# Designing a minibinder against EspC

The target was excreted virulence factor EspC (type VII ESX diderm) from Streptosporangiaceae, possibly a single domain of it.

Target sequence: MDIDHTSMENSGRAIHAEGGEFDASVKPRRERLEALIPHFGNPATDEAARLFRKGADGHPGFDSAYEDLTTAHHNLRKAYEDIGNAVVGMSRNVQAANWASMVDKNAFIKDLVDFARRKDDEVSVPTTPVERA

Starting binder: DDLFDEIIDEFEDYVDEYEDEDDEDGDDDDGISFADSLDFMEKFAKIMANGEITKEKSKKFPPVFPKLPPRGVKSQALKLMNAL

The predicted pose of the binder on its target:
């Protein structure tokens, strides 16, 4: 594997840009969805509104699903930005070369999926490859 | 109120088709795609905002909103790996 620090830095910037493109694609649709919520009615006085928003009998409501969607949206954007920035930072040392050559693709993808599901903003983005000792 | 039933039927058909194909591979079942999840939530939200969802229809509201990150998460992760 040949390491070109300029090419690695450009890859990191491209990953960061992909996060921006993802956000630009999703955000307007999410905002349109959010703008509809006030029109659902008052859950305190309208049972149809309560059932739709809060759910019932094992059915998650709209609010829970919207929160999950919003969390995944933000976590994916954050993953792209943080990983892109980490790749740029690593492009200036030997660690970036080792990371690129040692990444277990399936394990890394699984970690990104798990990261996107997390509800806590303090979770770390998976930038450390799985090593085979 | 036939619009609500049509959206439910379309959503159920889509989920059934998706789940059948996922059983073949089994490794990346994230539920429906992120874009499709947004689309169905917008459709349901519009008819709810218009007052077209009754109490009885609210009980039928499908529980299959994305409990997991949509399939697009895997696609985005693959783009990230290919950019390296």
């Amino acid at each position: 594997m040949d390491i070109d620090h300029t090419s690695m830095e450009n890859s990191g910037r491209a990953i960061h840009a992909e996060g921006g493109e993802f956000d630009a694609s999703v955000k307007p649709r999410r905002e349109r969805l959010e703008a509809l919520i006030p029109h659902f009615g008052n859950p305190a006085t309208d049972e149809a509104a309560r059932l739709f928003r809060k759910g019932a009998d094992g059915h998650p409501g709209f609010d829970s699903a919207y929160e999950d969607l919003t969390t995944a949206h933000h976590n994916l954007r954050k993953a792209y930005e943080d990983i892109g920035n980490a790749v740029v930072g690593m492009s200036r040392n030997v660690q970036a070369a080792n990371w690129a050559s040692m990444v277990d693709k399936n394990a890394f993808i699984k970690d990104l999926v798990d990261f996107a599901r997390r509800k806590d903003d303090e979770v770390s983005v998976p930038t450390t490859p799985v090593e085979r000792a | 109120d036939d619009l609500f039933d049509e959206i439910i039927d379309e959503f159920e058909d889509y989920v059934d088709e998706y789940e059948d194909e996922d059983d073949e591979d089994g490794d990346d079942d994230d539920g429906i795609s992120f874009a499709d999840s947004l689309d169905f939530m917008e459709k349901f939200a519009k008819i709810m905002a218009n007052g077209e969802i009754t109490k009885e229809k609210s009980k039928k509201f499908p529980p299959v909103f994305p409990k997991l990150p949509p399939r697009g998460v895997k696609s985005q992760a693959l783009k990230l790996m290919n950019a390296l």

All structures and binding outcomes here were computed, and none was measured.

## K59L

Binder K59, in helix 3, rested against target L51. Swapping it for leucine left predicted binding about level, so the starting design remained the incumbent. The pose shifted, but leucine still met target L51, suggesting that this contact needed only a hydrocarbon chain and no charge.

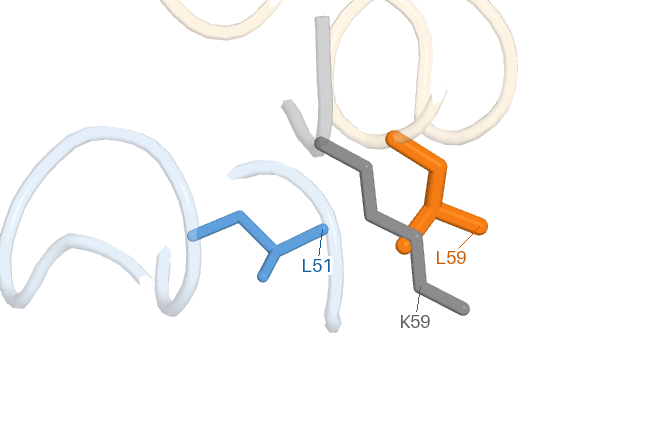
Binder K59L beside target L51, with the old side chain gray, the new one orange and the target's residues blue. Each close-up shows one of several predicted models, with close polar atoms joined by dashes; the text follows the consensus of the predictions, so the two can differ.

## F34Y and M48L

Both changes fell in binder helix 2, where F34 nestled among target F22, V26, L69, A72 and H73, and M48 touched target F40, A49 and F52. The candidate underperformed in silico and was dropped. The model could not place it reliably. A tyrosine hydroxyl may have suited the largely nonpolar pocket poorly, though the leucine could also have been responsible.

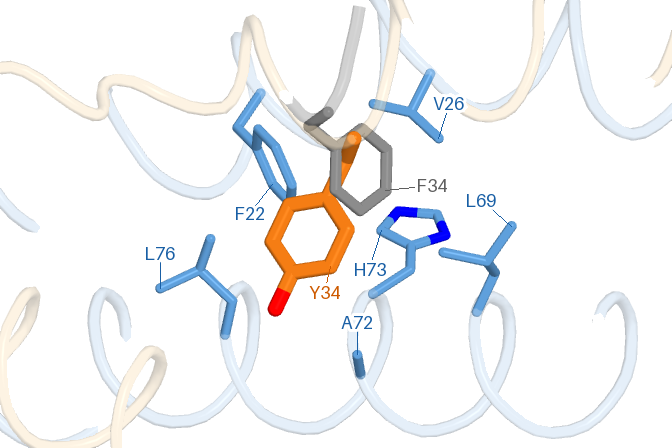
Binder F34Y with target F22, V26, L69, A72, H73 and L76.

## A35P and P62G

Binder A35 only grazed target R29, and binder P62 had no lasting partner. This pair came out ahead in the prediction and became the incumbent. The new proline still grazed target R29, while the glycine brushed target H59 and P60. Binder F65 and P66 now reached target P60, and binder P69 reached target A65. A more flexible backbone may have let this stretch settle against the target's loop, but neither change was tried alone.

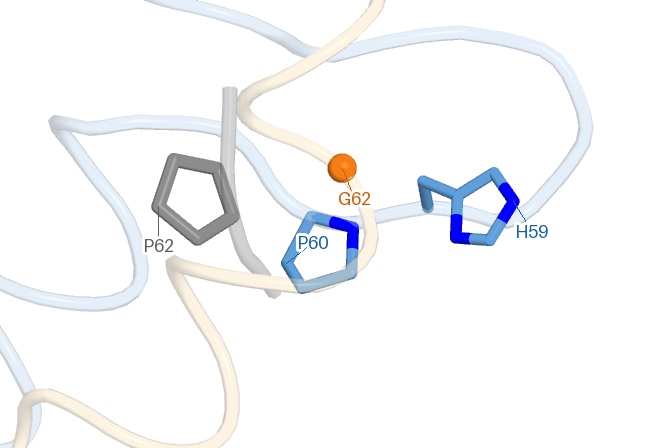
Binder P62G near target H59 and P60, with the old binder overlaid on the new pose.

## A83M

Binder A83, at the end of helix 3, made no consistent contact with the target. Methionine there was predicted to strengthen binding and was carried forward. It lay against target A14, I15 and E18, so its long, flexible side chain probably covered surface that alanine could not reach. Elsewhere, binder L38 gained target L33, and binder P35 and D39 settled against target R29.

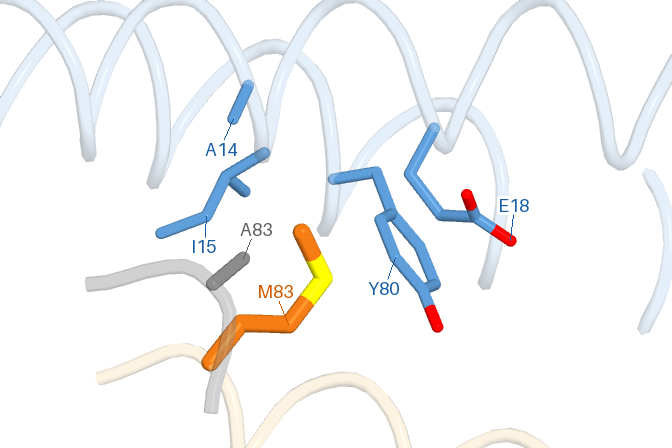
Binder A83M with target A14, I15, E18 and Y80.

## A77T

Binder A77 sat against target L112. With threonine, the design was less likely to bind, by the model, and the incumbent stayed. The contact with target L112 survived, but distant binder L38 and E42 slipped off target L33. Threonine is branched, polar and less suited to a helix than alanine, which may have disturbed the fit, although the local contacts showed no cause.

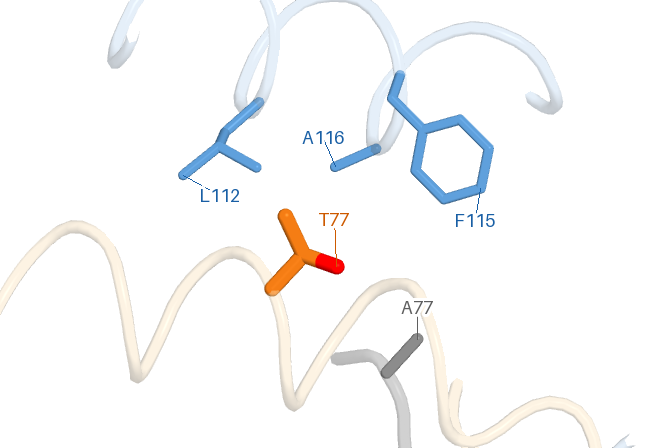
Binder A77T with target L112, F115 and A116, the old binder superimposed on the new pose.

## L68I and L80R

Binder L68 skimmed target L69, while binder L80 touched target I15, A79, Y80 and L112. The candidate came out behind in the prediction and was set aside. In a shifted pose, the isoleucine found no regular partner. The arginine formed a salt bridge with target E18 and a hydrogen bond to target Y80, but left target I15, A79 and L112. Those polar links may not have repaid the lost hydrophobic packing, though the isoleucine's share was unknown.

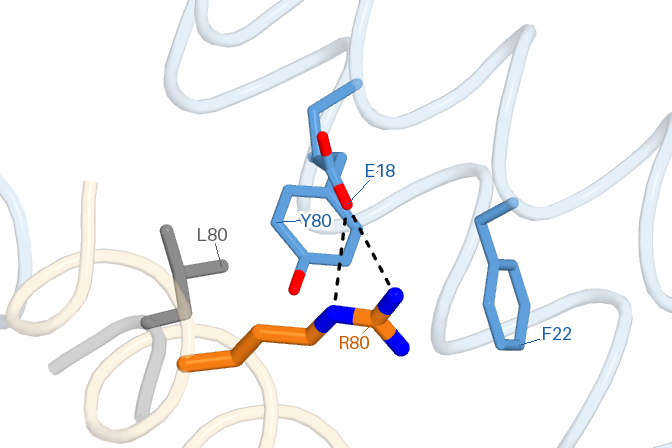
Binder L80R with target E18, F22 and Y80, the old binder overlaid on the new pose.

## M41H and L68R

Binder M41 fitted among target L33, F62, A65 and Y66, and binder L68 lay at the edge of target L69. Together, these changes were predicted to weaken binding sharply and were discarded. No dependable pose emerged. Putting a rigid, polar histidine into a hydrophobic patch was a plausible cause, but the new charge at binder position 68 may have contributed.

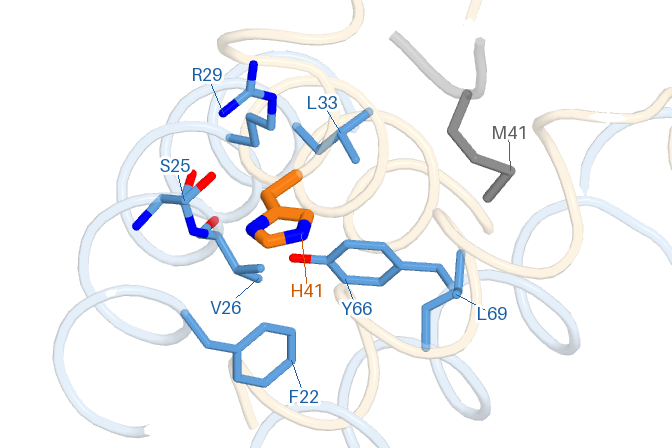
Binder M41H with target residues including L33, Y66 and L69, the variant placed on the earlier design's pose.

## P70D and V73I

Binder P70 made glancing contact with target R117, and binder V73 leaned on target V113 and R117. The candidate outperformed the incumbent in silico and replaced it. The isoleucine now met target A72, and binder L80 regained target I83, while the aspartate had no stable partner. A larger hydrophobic side chain or an acid near target R117 could have helped, but the contacts did not distinguish between them.

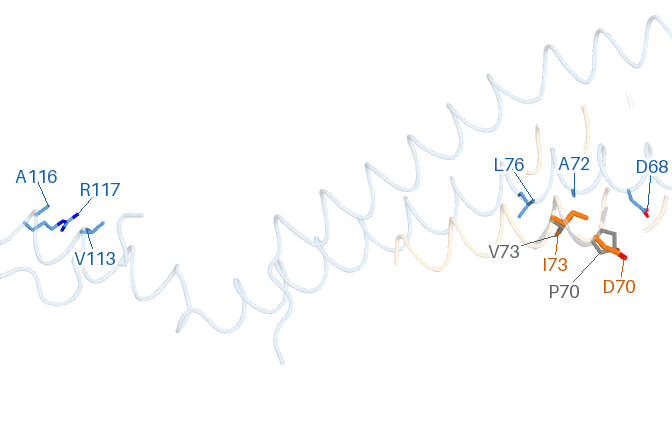
Binder V73I and P70D with target D68, A72, L76, V113, A116 and R117.

## A49P and K79E

Binder A49 touched target H39, and binder K79 formed a salt bridge with target E18. By the model, this candidate was far less likely to bind, and it was not kept. Its placement on the target was uncertain. Proline could have distorted the binder's helix 2, and glutamate would have faced a like charge at target E18, so either change might explain the result.

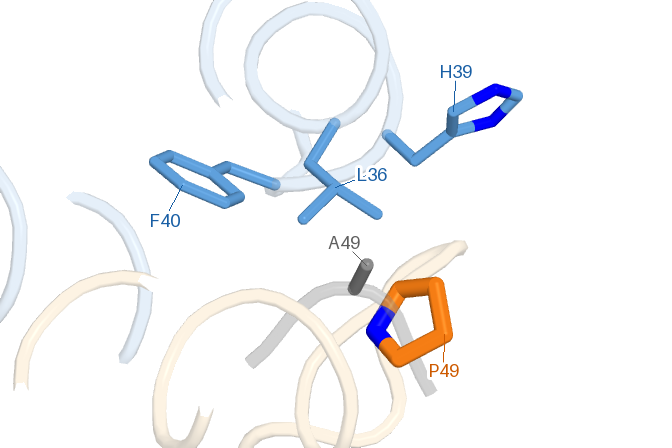
Binder A49P with target L36, H39 and F40, the variant superimposed on the earlier design's pose.

## P35E and I53L

Binder P35 rested on target R29, and the binder's loop residue I53 on target F52. The prediction hardly moved, and the incumbent held. The glutamate hydrogen-bonded to target S25 and touched target V26 and R29, while the leucine kept target F52. Binder Q76 and K79 lost packing against target Y80 and E18 respectively, which may have offset any gain.

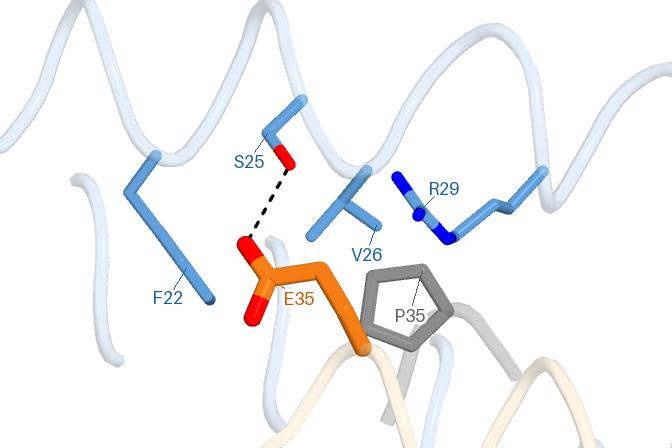
Binder P35E with target F22, S25, V26 and R29.

## A45N and P63L

Binder A45 faced target L36, F40 and F62, and binder P63 touched target H59. This pair fell far behind in the prediction and was abandoned. The model offered no trustworthy arrangement of the complex. Asparagine's amide may have lacked hydrogen-bond partners in that nonpolar patch, although an effect of the leucine could not be excluded.

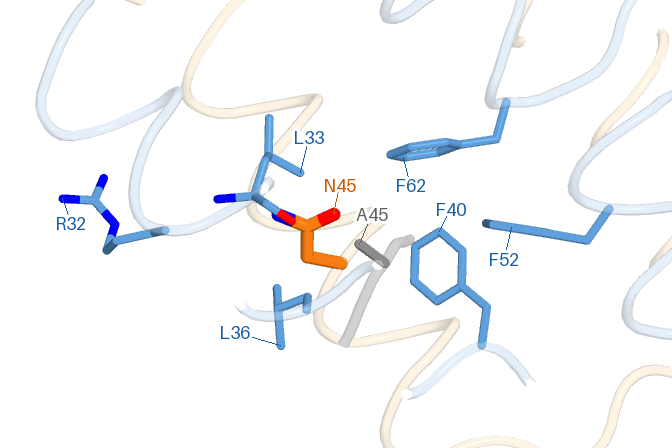
Binder A45N with target residues including L36, F40 and F62, the variant placed on the earlier design's pose.

## D39F and A45W

Binder D39 formed a salt bridge with target R29, while binder A45 sat against target L36, F40 and F62. The candidate performed about as well as the incumbent in silico and did not displace it. The phenylalanine only brushed target R29. The tryptophan kept alanine's partners, added target I37, F52 and R53, and hydrogen-bonded to the backbone of target L36. The lost salt bridge may have cancelled that extra packing. The site evidently had room, so asparagine's size was unlikely to explain the previous result.

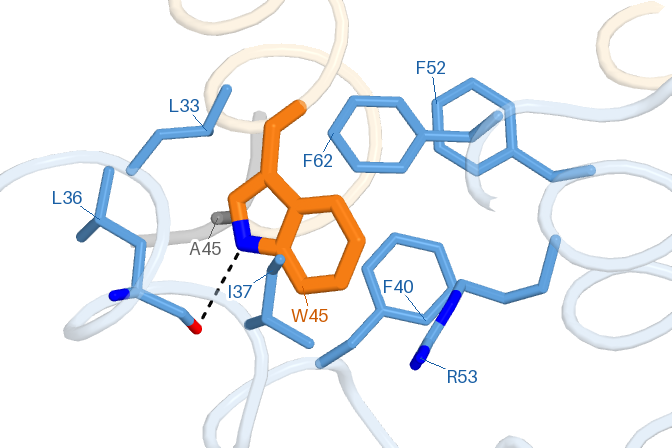
Binder A45W with target L33, L36, I37, F40, F52, R53 and F62.

## I53T and L80I

Binder I53 touched target F52, and binder L80 contacted target I15, A79, Y80 and I83. Predicted binding was essentially unchanged, so neither change was adopted. The threonine left target F52 and just reached target A48, while the isoleucine lay against target Y80, I83, F108 and L112. Unlike arginine, isoleucine kept position 80 hydrophobic, which may be why it was tolerated.

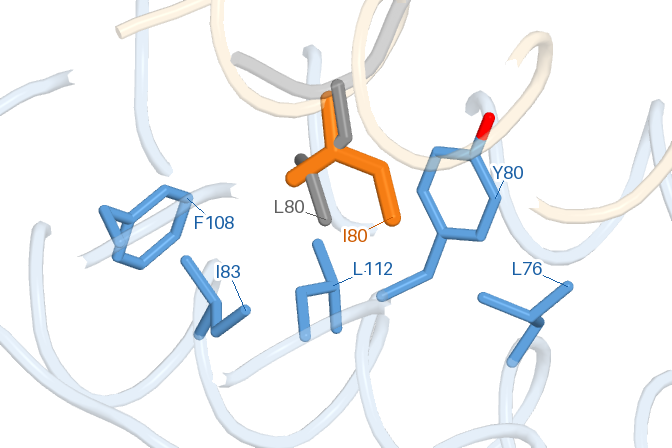
Binder L80I with target L76, Y80, I83, F108 and L112, the old binder overlaid on the new pose.

## M48I and P66F

Binder M48 contacted target F40, A49 and F52, and binder P66 lay on target P60. The two designs came out roughly even in the prediction, leaving the incumbent in place. The isoleucine lost target A49 but held both aromatic rings, and the phenylalanine stayed on target P60. The main packing thus seemed preserved. Tolerance of a branched residue at position 48 also hinted that F34Y had been the costlier partner of M48L.

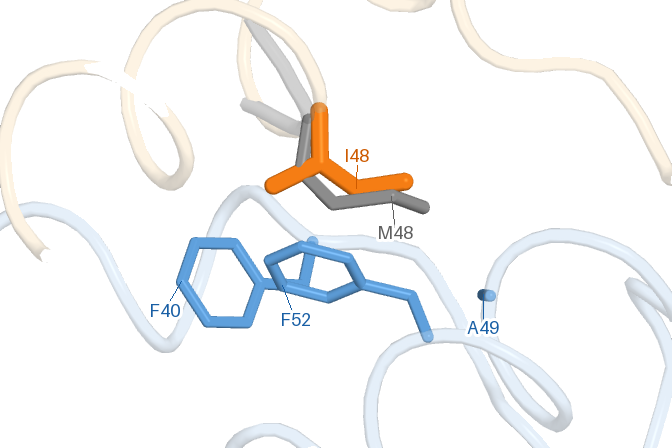
Binder M48I with target F40, A49 and F52, the old binder superimposed on the new pose.

## E42D and P63N

Binder E42 formed a salt bridge with target R32 and touched target L33, while binder P63 met target H59. The candidate was about as likely to bind as the incumbent, by the model, and was not taken further. The shorter aspartate kept only target L33, and the asparagine had no persistent contact. Neither the salt bridge nor the proline appeared essential.

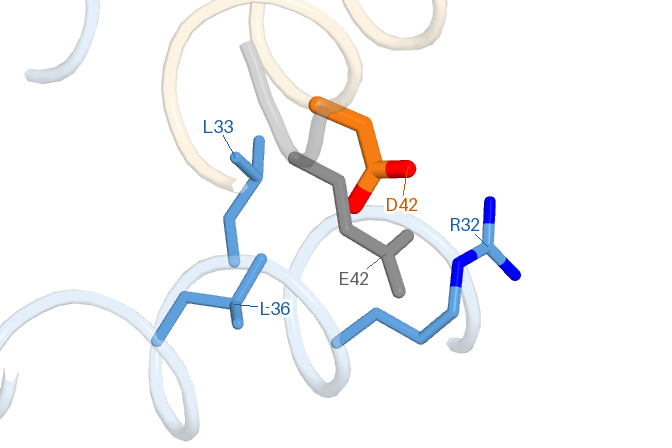
Binder E42D with target R32, L33 and L36.

## F61L and P66S

Binder F61 lay against target F52, and binder P66 against target P60. These changes were predicted to strengthen binding, and the candidate became the incumbent. Both new residues kept the same partners, and binder F65 gained target P60. Leucine and serine may have given the neighbouring phenylalanine more freedom to settle, but their effects were not separated.

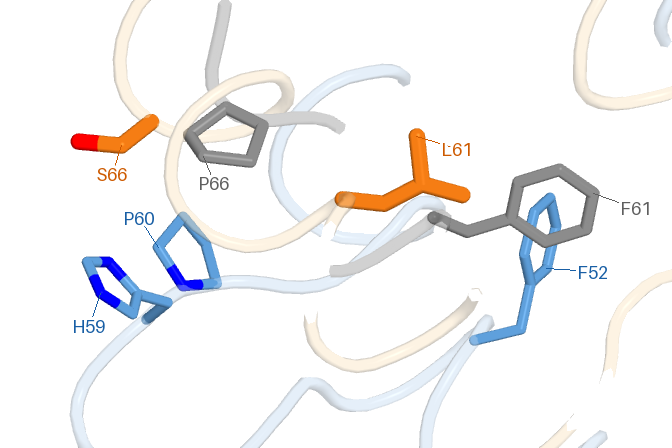
Binder P66S and F61L with target F52, H59 and P60.

## The resulting design

The last incumbent was the best overall and far outperformed the starting design in silico. It carried A35P, F61L, P62G, P66S, P70D, V73I and A83M. Its interface was modelled with confidence and included a salt bridge from binder D70 to target R117.

Final binder: DDLFDEIIDEFEDYVDEYEDEDDEDGDDDDGISFPDSLDFMEKFAKIMANGEITKEKSKKLGPVFSKLPDRGIKSQALKLMNML

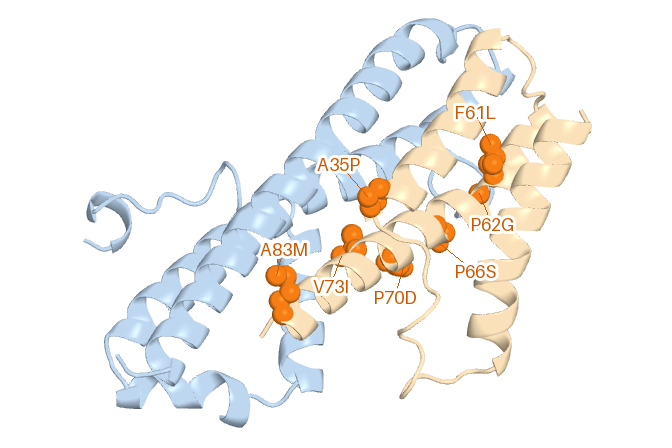
The whole final complex, with the target pale blue, the binder pale orange and the side chains that differ from the start as orange spheres.

## What this target wants from a binder

The predictions favored extended hydrophobic contact from the binder's helices 2 and 3. In helix 2, F34, L38 and M41 covered the surface around target F22, V26, L33 and L69, while A45 and M48 met target F40 and its neighbours. Position 45 accepted tryptophan and position 48 isoleucine, without a net gain.

In helix 3, the model favored binder L61 and F65 near target F52, with glycine and serine at positions 62 and 66 beside the target's loop. Further along, it favored isoleucine at 73, alanine at 77, leucine or isoleucine at 80, and methionine at 83 reaching target A14, I15 and E18. A83M was the only gain traceable to a single change.

Complementary charges bordered this surface: binder D39, E42 and D70 paired with target R29, R32 and R117, and binder K55 and K79 with target E47 and E18. The pairs at positions 39 and 42 could be lost without a net predicted cost.

The predictions argued against threonine at binder position 77. Less certainly, because each came with a second change, they disfavored polar or charged groups at positions 34, 41, 45 and 80, proline at 49, and an acid at 79.